# A helical minibinder against a Meloidogyne CAP-Gly domain

The target is a CAP-Gly domain-containing protein from the nematode Meloidogyne.

Target sequence: MQVGKRCIVRTSGQKPRFAKIAYIGPTHFDAKQEASRPNNWVGVIYENPEGKNDGSLDGKRYFTCRPNYGGFVLPTSIEVLEEDGHFVNDQNDNEQIEEI

Starting binder, 84 residues: QQQQQQEAEAEELEEDEEHLEYMKEMFEDFQRLFRRYKKKNAGGSEKKKKIIKELEEYLQEFEKNIKKLEKKVEKKKKAKQQQQ

Here is the predicted structure of the unmutated complex.
Amino acid sequence: MQVGKRCIVRTSGQKPRFAKIAYIGPTHFDAKQEASRPNNWVGVIYENPEGKNDGSLDGKRYFTCRPNYGGFVLPTSIEVLEEDGHFVNDQNDNEQIEEI
Amino acid sequence: QQQQQQEAEAEELEEDEEHLEYMKEMFEDFQRLFRRYKKKNAGGSEKKKKIIKELEEYLQEFEKNIKKLEKKVEKKKKAKQQQQ
């Protein structure tokens, strides 16, 4: 998974959407202190205004896009599209995954 | 006064042209990558077939949005050329 890669995003209650990965790194809303593994939120940019933000949350900028084109999703919601057509995707249906 | 309005309109056209080029590039990339995705998942489950169908519809809608922006840009260029 790499910034700039094209992907498919699937979250609960949403149709699948094409997106571009825009941010991989720490976020201020990770639950680091309460878990042995932090949530690794991934910033994505959609082609339509199907997101929830502009690349910032609570005044902190992670990436930049048009308003309502940005979103943060968990890696389990992402299937990266590769040139060679092979990719590991963990289709984890045992949780409802929300989008920020 | 009117100069500020003309400058704002020129900036808007340039922004629309840049957005259109970005949309076309993204559309071409997603078409190519999605074609490979469909081949990899041929003969997949009913869930996978539904996902592929929904993504095909997404690309059709994306193409419609590109054509809509193309018409908007064309109209603005034509109006600007007639002013000169």

The target's site centres on the nonpolar Ile8, Pro16, Phe18 and Leu81. Around them lie the charged Arg6, Arg10, Glu79 and Glu83, and a polar loop carrying Glu47, Asn48 and Glu50. The binder meets it with two helices.

All structures and outcomes here come from computation, and none from measurement. Each variant makes replacements in the incumbent, the best binder so far, and is compared with it.

## Helix 2 and the target's loops

Is binding stronger or weaker with lysine 47 to arginine and tyrosine 58 to phenylalanine, both in helix 2?

Prediction: Weaker. Position 47 exchanges a salt bridge to target Asp93 for contact with Asn92. The ring at 58 stays on target Phe18 but moves from Arg17 to Glu47. Either replacement could be responsible.

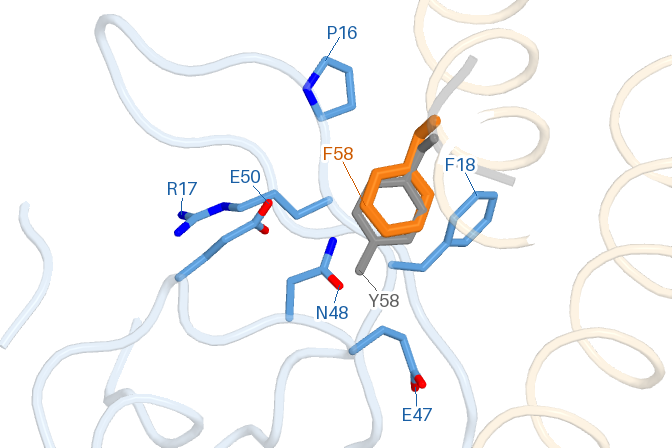
Tyrosine 58 to phenylalanine near target Arg17, Phe18 and Glu47, with the old side chain gray, the new one orange and target residues blue. The close-ups each come from a single predicted structure, whose polar contacts are dashed; the text counts only contacts that most of the models share.

Can lysine 47 to arginine alone out-bind the incumbent?

Prediction: No, it ties. The bridge to target Asp93 gives way to a position near the like-charged Arg10, at no evident cost. The previous loss therefore probably involves position 58.

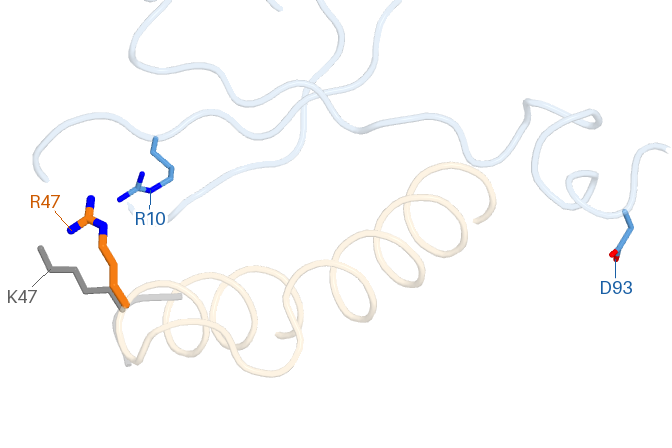
Lysine 47 to arginine, with target Arg10 and Asp93.

Could phenylalanine 62 to asparagine, in helix 2, tighten the hold?

Prediction: Yes, a tighter hold. A ring resting on target Glu47 becomes an amide that hydrogen-bonds to Glu47 and Asn48, which likely suits this polar loop better. Binder Tyr58 also gains a hydrogen bond to target Glu50. This variant becomes the incumbent.

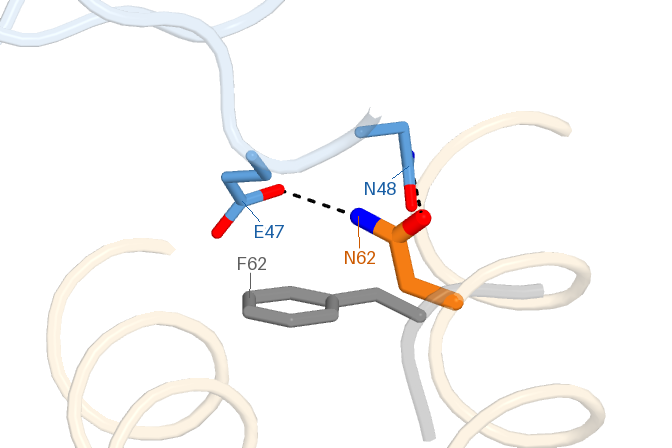
Phenylalanine 62 to asparagine, with target Glu47 and Asn48.

## Helix 1 and the Glu83 flank

Is binding stronger or weaker with phenylalanine 27 to histidine, aspartate 29 to leucine and arginine 36 to glycine?

Prediction: Neither; about equal. Position 27 only grazes target Glu47 either way. Leu29 replaces a salt bridge to target Arg6 with packing, and Gly36 gives up all contact with Glu83. Neither bridge appears essential.

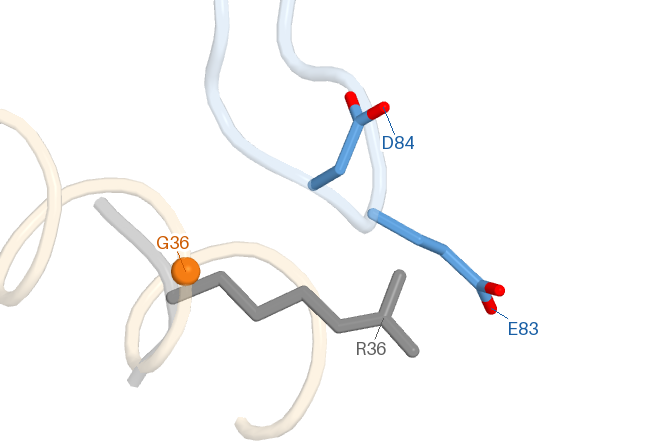
Arginine 36 to glycine, with target Glu83 and Asp84.

Can arginine 36 to histidine with tyrosine 58 to histidine beat the incumbent?

Prediction: No, it draws level. His36 touches target Glu83 without the salt bridge. His58 leaves target Arg17 and Glu50 but stays on Phe18 and hydrogen-bonds to Glu47 and Asn48, perhaps covering much of tyrosine's role.

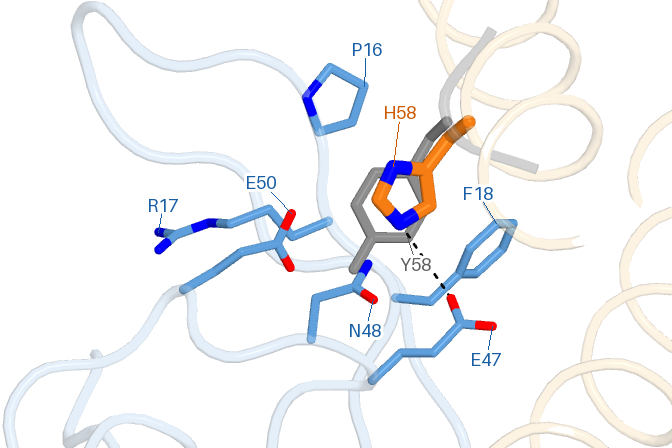
Tyrosine 58 to histidine, with target Phe18, Glu47 and Asn48.

Could arginine 36 to glutamine with lysine 48 to asparagine give a firmer grip?

Prediction: No, the grip stays similar. Gln36 trades the bridge to target Glu83 for a hydrogen bond to Asp84's backbone. In helix 2, position 48 loses its bridge to target Glu79. Such charge pairs may add little because water competes for them.

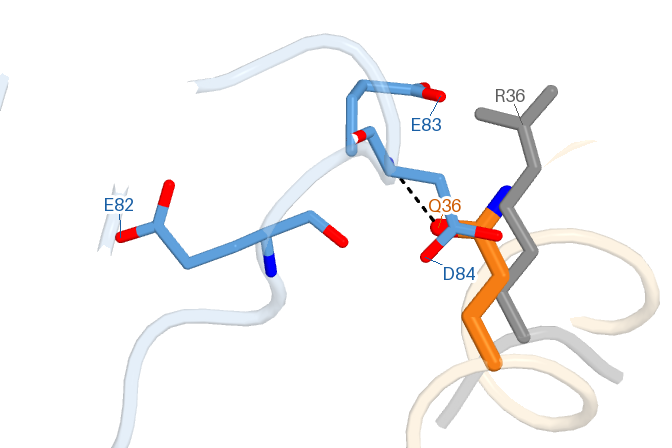
Arginine 36 to glutamine, with target Glu83 and Asp84.

## The Phe18 patch and its borders

Does aspartate 29 to asparagine with leucine 55 to glutamate make binding stronger or weaker?

Prediction: Much weaker, and the binder can no longer be placed reliably. In the incumbent, helix 2's Leu55 nestles against target Ile8, Pro16, Arg17 and Phe18. Burying a charge there is the likely problem, since losing Asp29's bridge to target Arg6 is tolerated in an earlier variant.

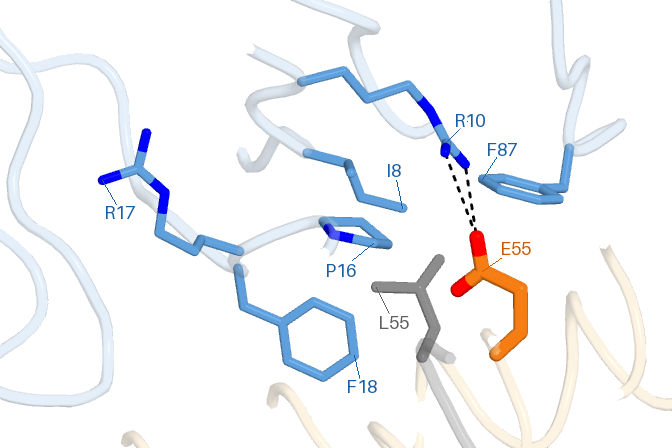
Leucine 55 to glutamate, with target Ile8, Pro16 and Phe18.

Can phenylalanine 34 to methionine with tyrosine 37 to phenylalanine, both in helix 1, outdo the incumbent?

Prediction: No, it falls far short. Met34 still touches target Phe18, but Phe37 loses Ile8 and Glu79, hydrogen bond included. Binder Phe30 and Leu33 also shed contacts. The central packing seems disturbed, though the two replacements cannot be separated.

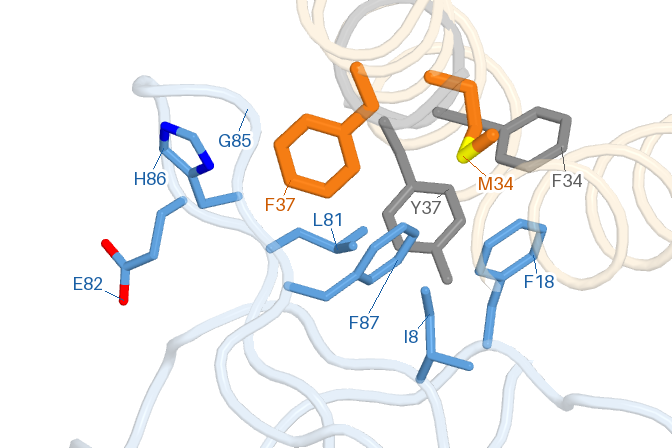
Phenylalanine 34 to methionine and tyrosine 37 to phenylalanine, with target Ile8, Phe18 and Leu81.

Could glutamate 54 to aspartate with tyrosine 58 to phenylalanine tighten the hold?

Prediction: No, it stays similar. In helix 2, Asp54 keeps target Pro16 and adds Lys15. Phe58 cannot make tyrosine's side-chain hydrogen bonds, but this time it stays against target Arg17, Phe18 and Glu50. How the ring sits may matter more than its hydroxyl.

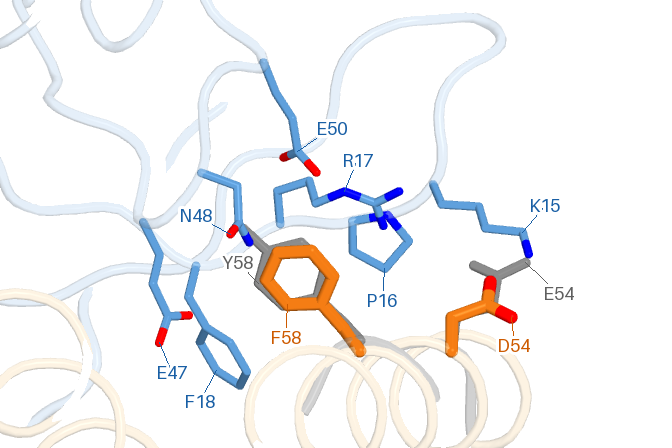
Glutamate 54 to aspartate and tyrosine 58 to phenylalanine, with target Lys15, Pro16, Arg17 and Phe18.

## The charged rim

Is binding stronger or weaker with arginine 36 to histidine and lysine 47 to aspartate?

Prediction: About equal. His36 leaves target Glu83 and just brushes Gly85, while Asp47 forms a salt bridge with target Arg10. The changes may cancel, or both may matter little.

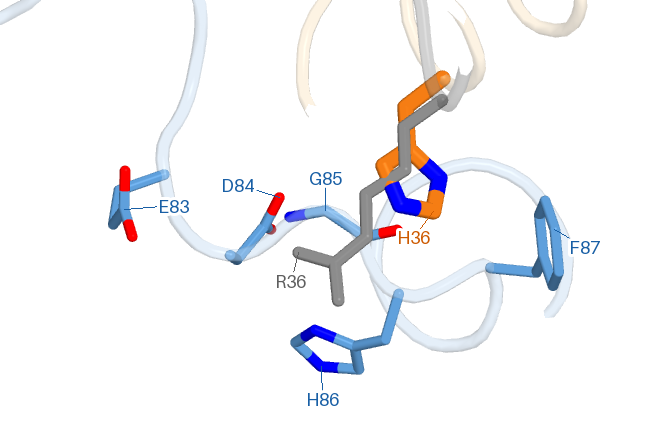
Arginine 36 to histidine, with target Glu83 and Gly85.

Can aspartate 29 to leucine with leucine 33 to aspartate out-bind the incumbent?

Prediction: Yes, it can. The salt bridge to target Arg6 moves one turn along helix 1 to Asp33, which still touches Leu81, while Leu29 packs against Arg6. This may accommodate both the arginine's charged tip and its hydrocarbon stem. Binder Tyr58 gains hydrogen bonds to the target backbone, although Tyr37 loses its bond to target Glu79. Both replacements carry forward, with the credit undivided.

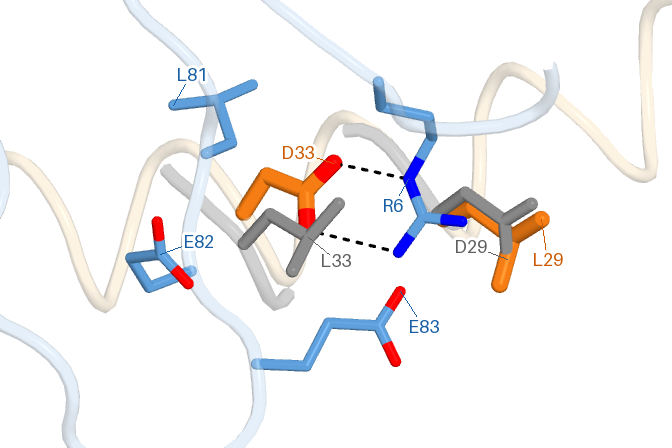
Aspartate 29 to leucine and leucine 33 to aspartate, with target Arg6 and Leu81.

Could lysine 40 to leucine with glutamate 54 to aspartate give a tighter hold?

Prediction: No, much the same hold. Helix 1's Lys40 only skims target Gly85 through Phe87, so little is lost when Leu40 makes no lasting contact. Asp54 touches target Lys15 and Pro16 just as glutamate does.

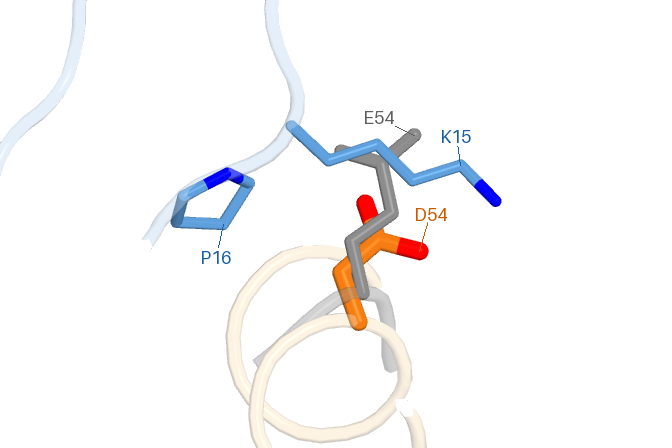
Glutamate 54 to aspartate, with target Lys15 and Pro16.

## Around Glu47, Pro16 and Arg10

Is binding stronger or weaker with glutamate 9 to aspartate, methionine 26 to serine and glutamate 63 to lysine?

Prediction: Stronger. In helix 1, Met26 lies against target Arg6 and Glu47, whereas the small Ser26 hydrogen-bonds to Glu47. Binder Tyr37 also regains its bond to target Glu79. Serine is the plausible contributor, since positions 9 and 63 make no lasting contact, but it is not tested alone. All three enter the incumbent.

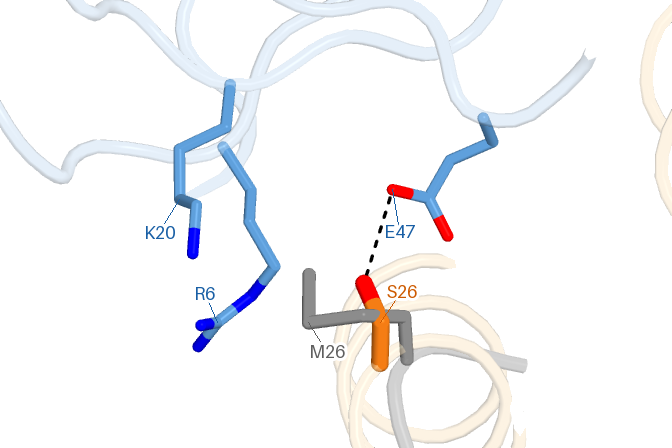
Methionine 26 to serine, with target Arg6 and Glu47.

Can lysine 47 to arginine with glutamate 54 to aspartate beat the incumbent?

Prediction: No, it ties. Both replacements preserve charge and neighbours: position 47 remains near target Arg10, and position 54 against Lys15 and Pro16.

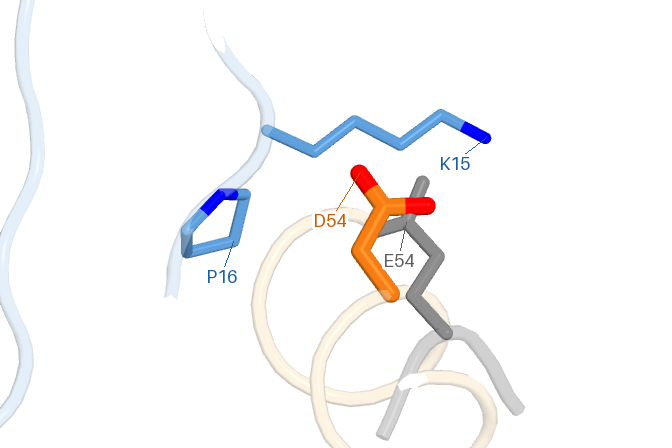
Glutamate 54 to aspartate, with target Lys15 and Pro16.

Could lysine 47 to arginine by itself tighten this incumbent's hold?

Prediction: No, the hold is similar. Either side chain puts a positive charge near target Arg10, so the chemistry hardly changes.

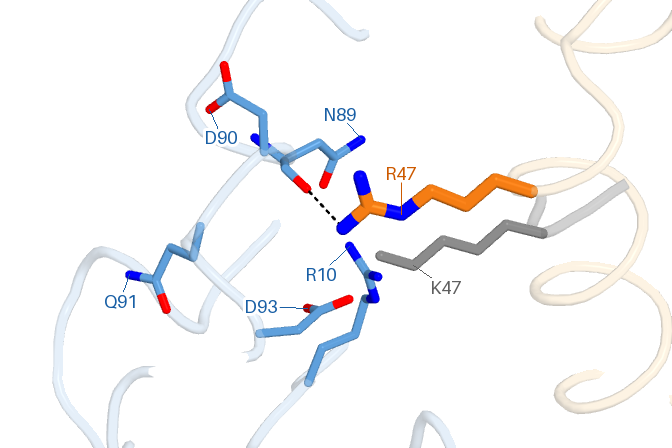
Lysine 47 to arginine, with target Arg10 and Asp93.

## Phe18, Leu81 and the outer contacts

Does leucine 55 to phenylalanine with tyrosine 58 to phenylalanine make binding stronger or weaker?

Prediction: Weaker, and the binder shifts on the target. Phe55 keeps target Phe18 and reaches Leu81, but leaves Ile8, Pro16 and Arg17. Position 58 loses its hydrogen bonds, and binder Phe34 comes off target Phe18. The ring may be too bulky for leucine's place, though Phe58 could contribute too.

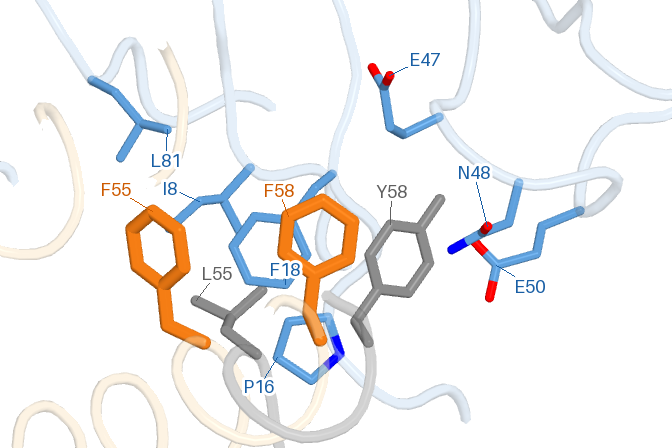
Leucine 55 and tyrosine 58 each to phenylalanine, with target Ile8, Pro16, Phe18 and Leu81.

Can lysine 40 to arginine with lysine 47 to arginine outdo the incumbent?

Prediction: No, it only matches it. Where lysine grazes target Glu83, Arg40 hydrogen-bonds to the backbone of Leu81 and Glu83. Arg47 adds a bond to target Asn92. The new contacts do not explain the tie.

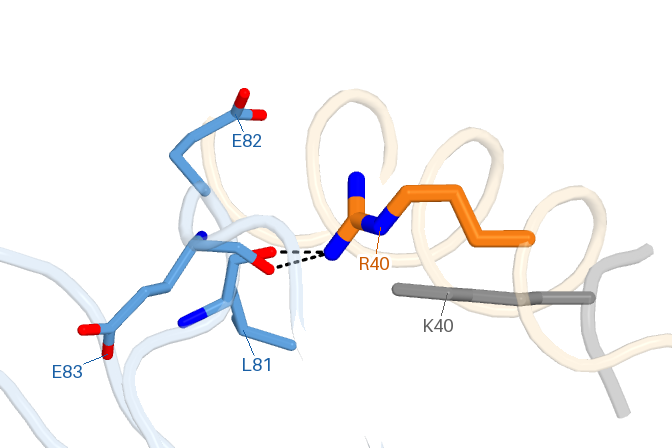
Lysine 40 to arginine, with target Leu81 and Glu83.

Could glutamate 15 to lysine with lysine 47 to arginine give a firmer grip?

Prediction: No, a similar grip. Position 15, in helix 1, bonds to target Arg66 through its own backbone, which probably explains why reversing its charge matters little. Arg47 remains near target Arg10.

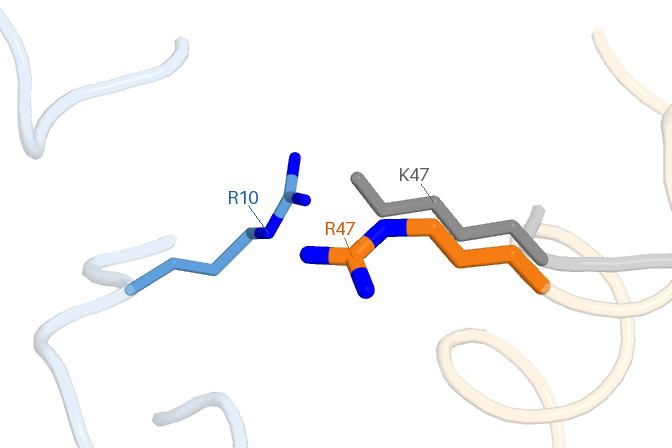
Lysine 47 to arginine, with target Arg10.

## What this target wants from a binder

The best design carries Asp9, Ser26, Leu29, Asp33, Asn62 and Lys63. Its interface is modelled with confidence, and it is predicted to bind far better than the starting binder.

Final sequence: QQQQQQEADAEELEEDEEHLEYMKESFELFQRDFRRYKKKNAGGSEKKKKIIKELEEYLQENKKNIKKLEKKVEKKKKAKQQQQ

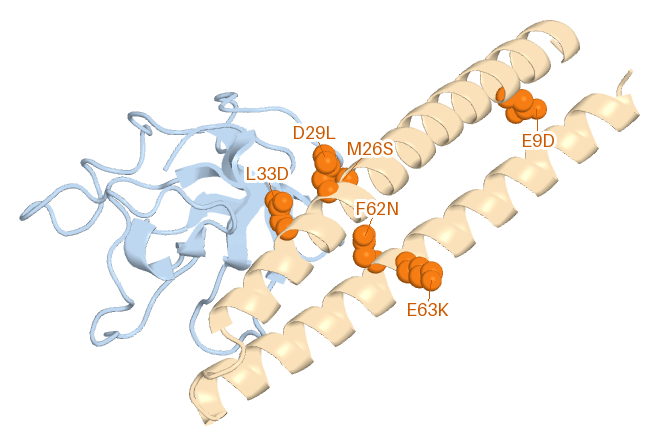
The final complex, with the target pale blue, the binder pale orange and side chains that differ from the start as orange spheres.

The predictions favor a closely fitted nonpolar centre: leucine at binder position 55 and aromatic rings at 34 and 37, covering target Ile8, Pro16, Phe18 and Leu81. Binder Phe30, Ile51 and Leu59 share this patch but are untested. Tyrosine is the safest choice at 58, where histidine is tolerated and phenylalanine appears in one tie and two losses.

Beside the target's Glu47 loop, they favor small hydrogen-bonding side chains: asparagine at 62 and probably serine at 26. At target Arg6, they favor binder Leu29 and Asp33 together.

Replacements at binder positions 15, 36, 40, 47, 48 and 54 show no predicted benefit, even when they add bonds. The changes to avoid are a charge or a bulky ring at 55, and replacing Phe34 and Tyr37 together.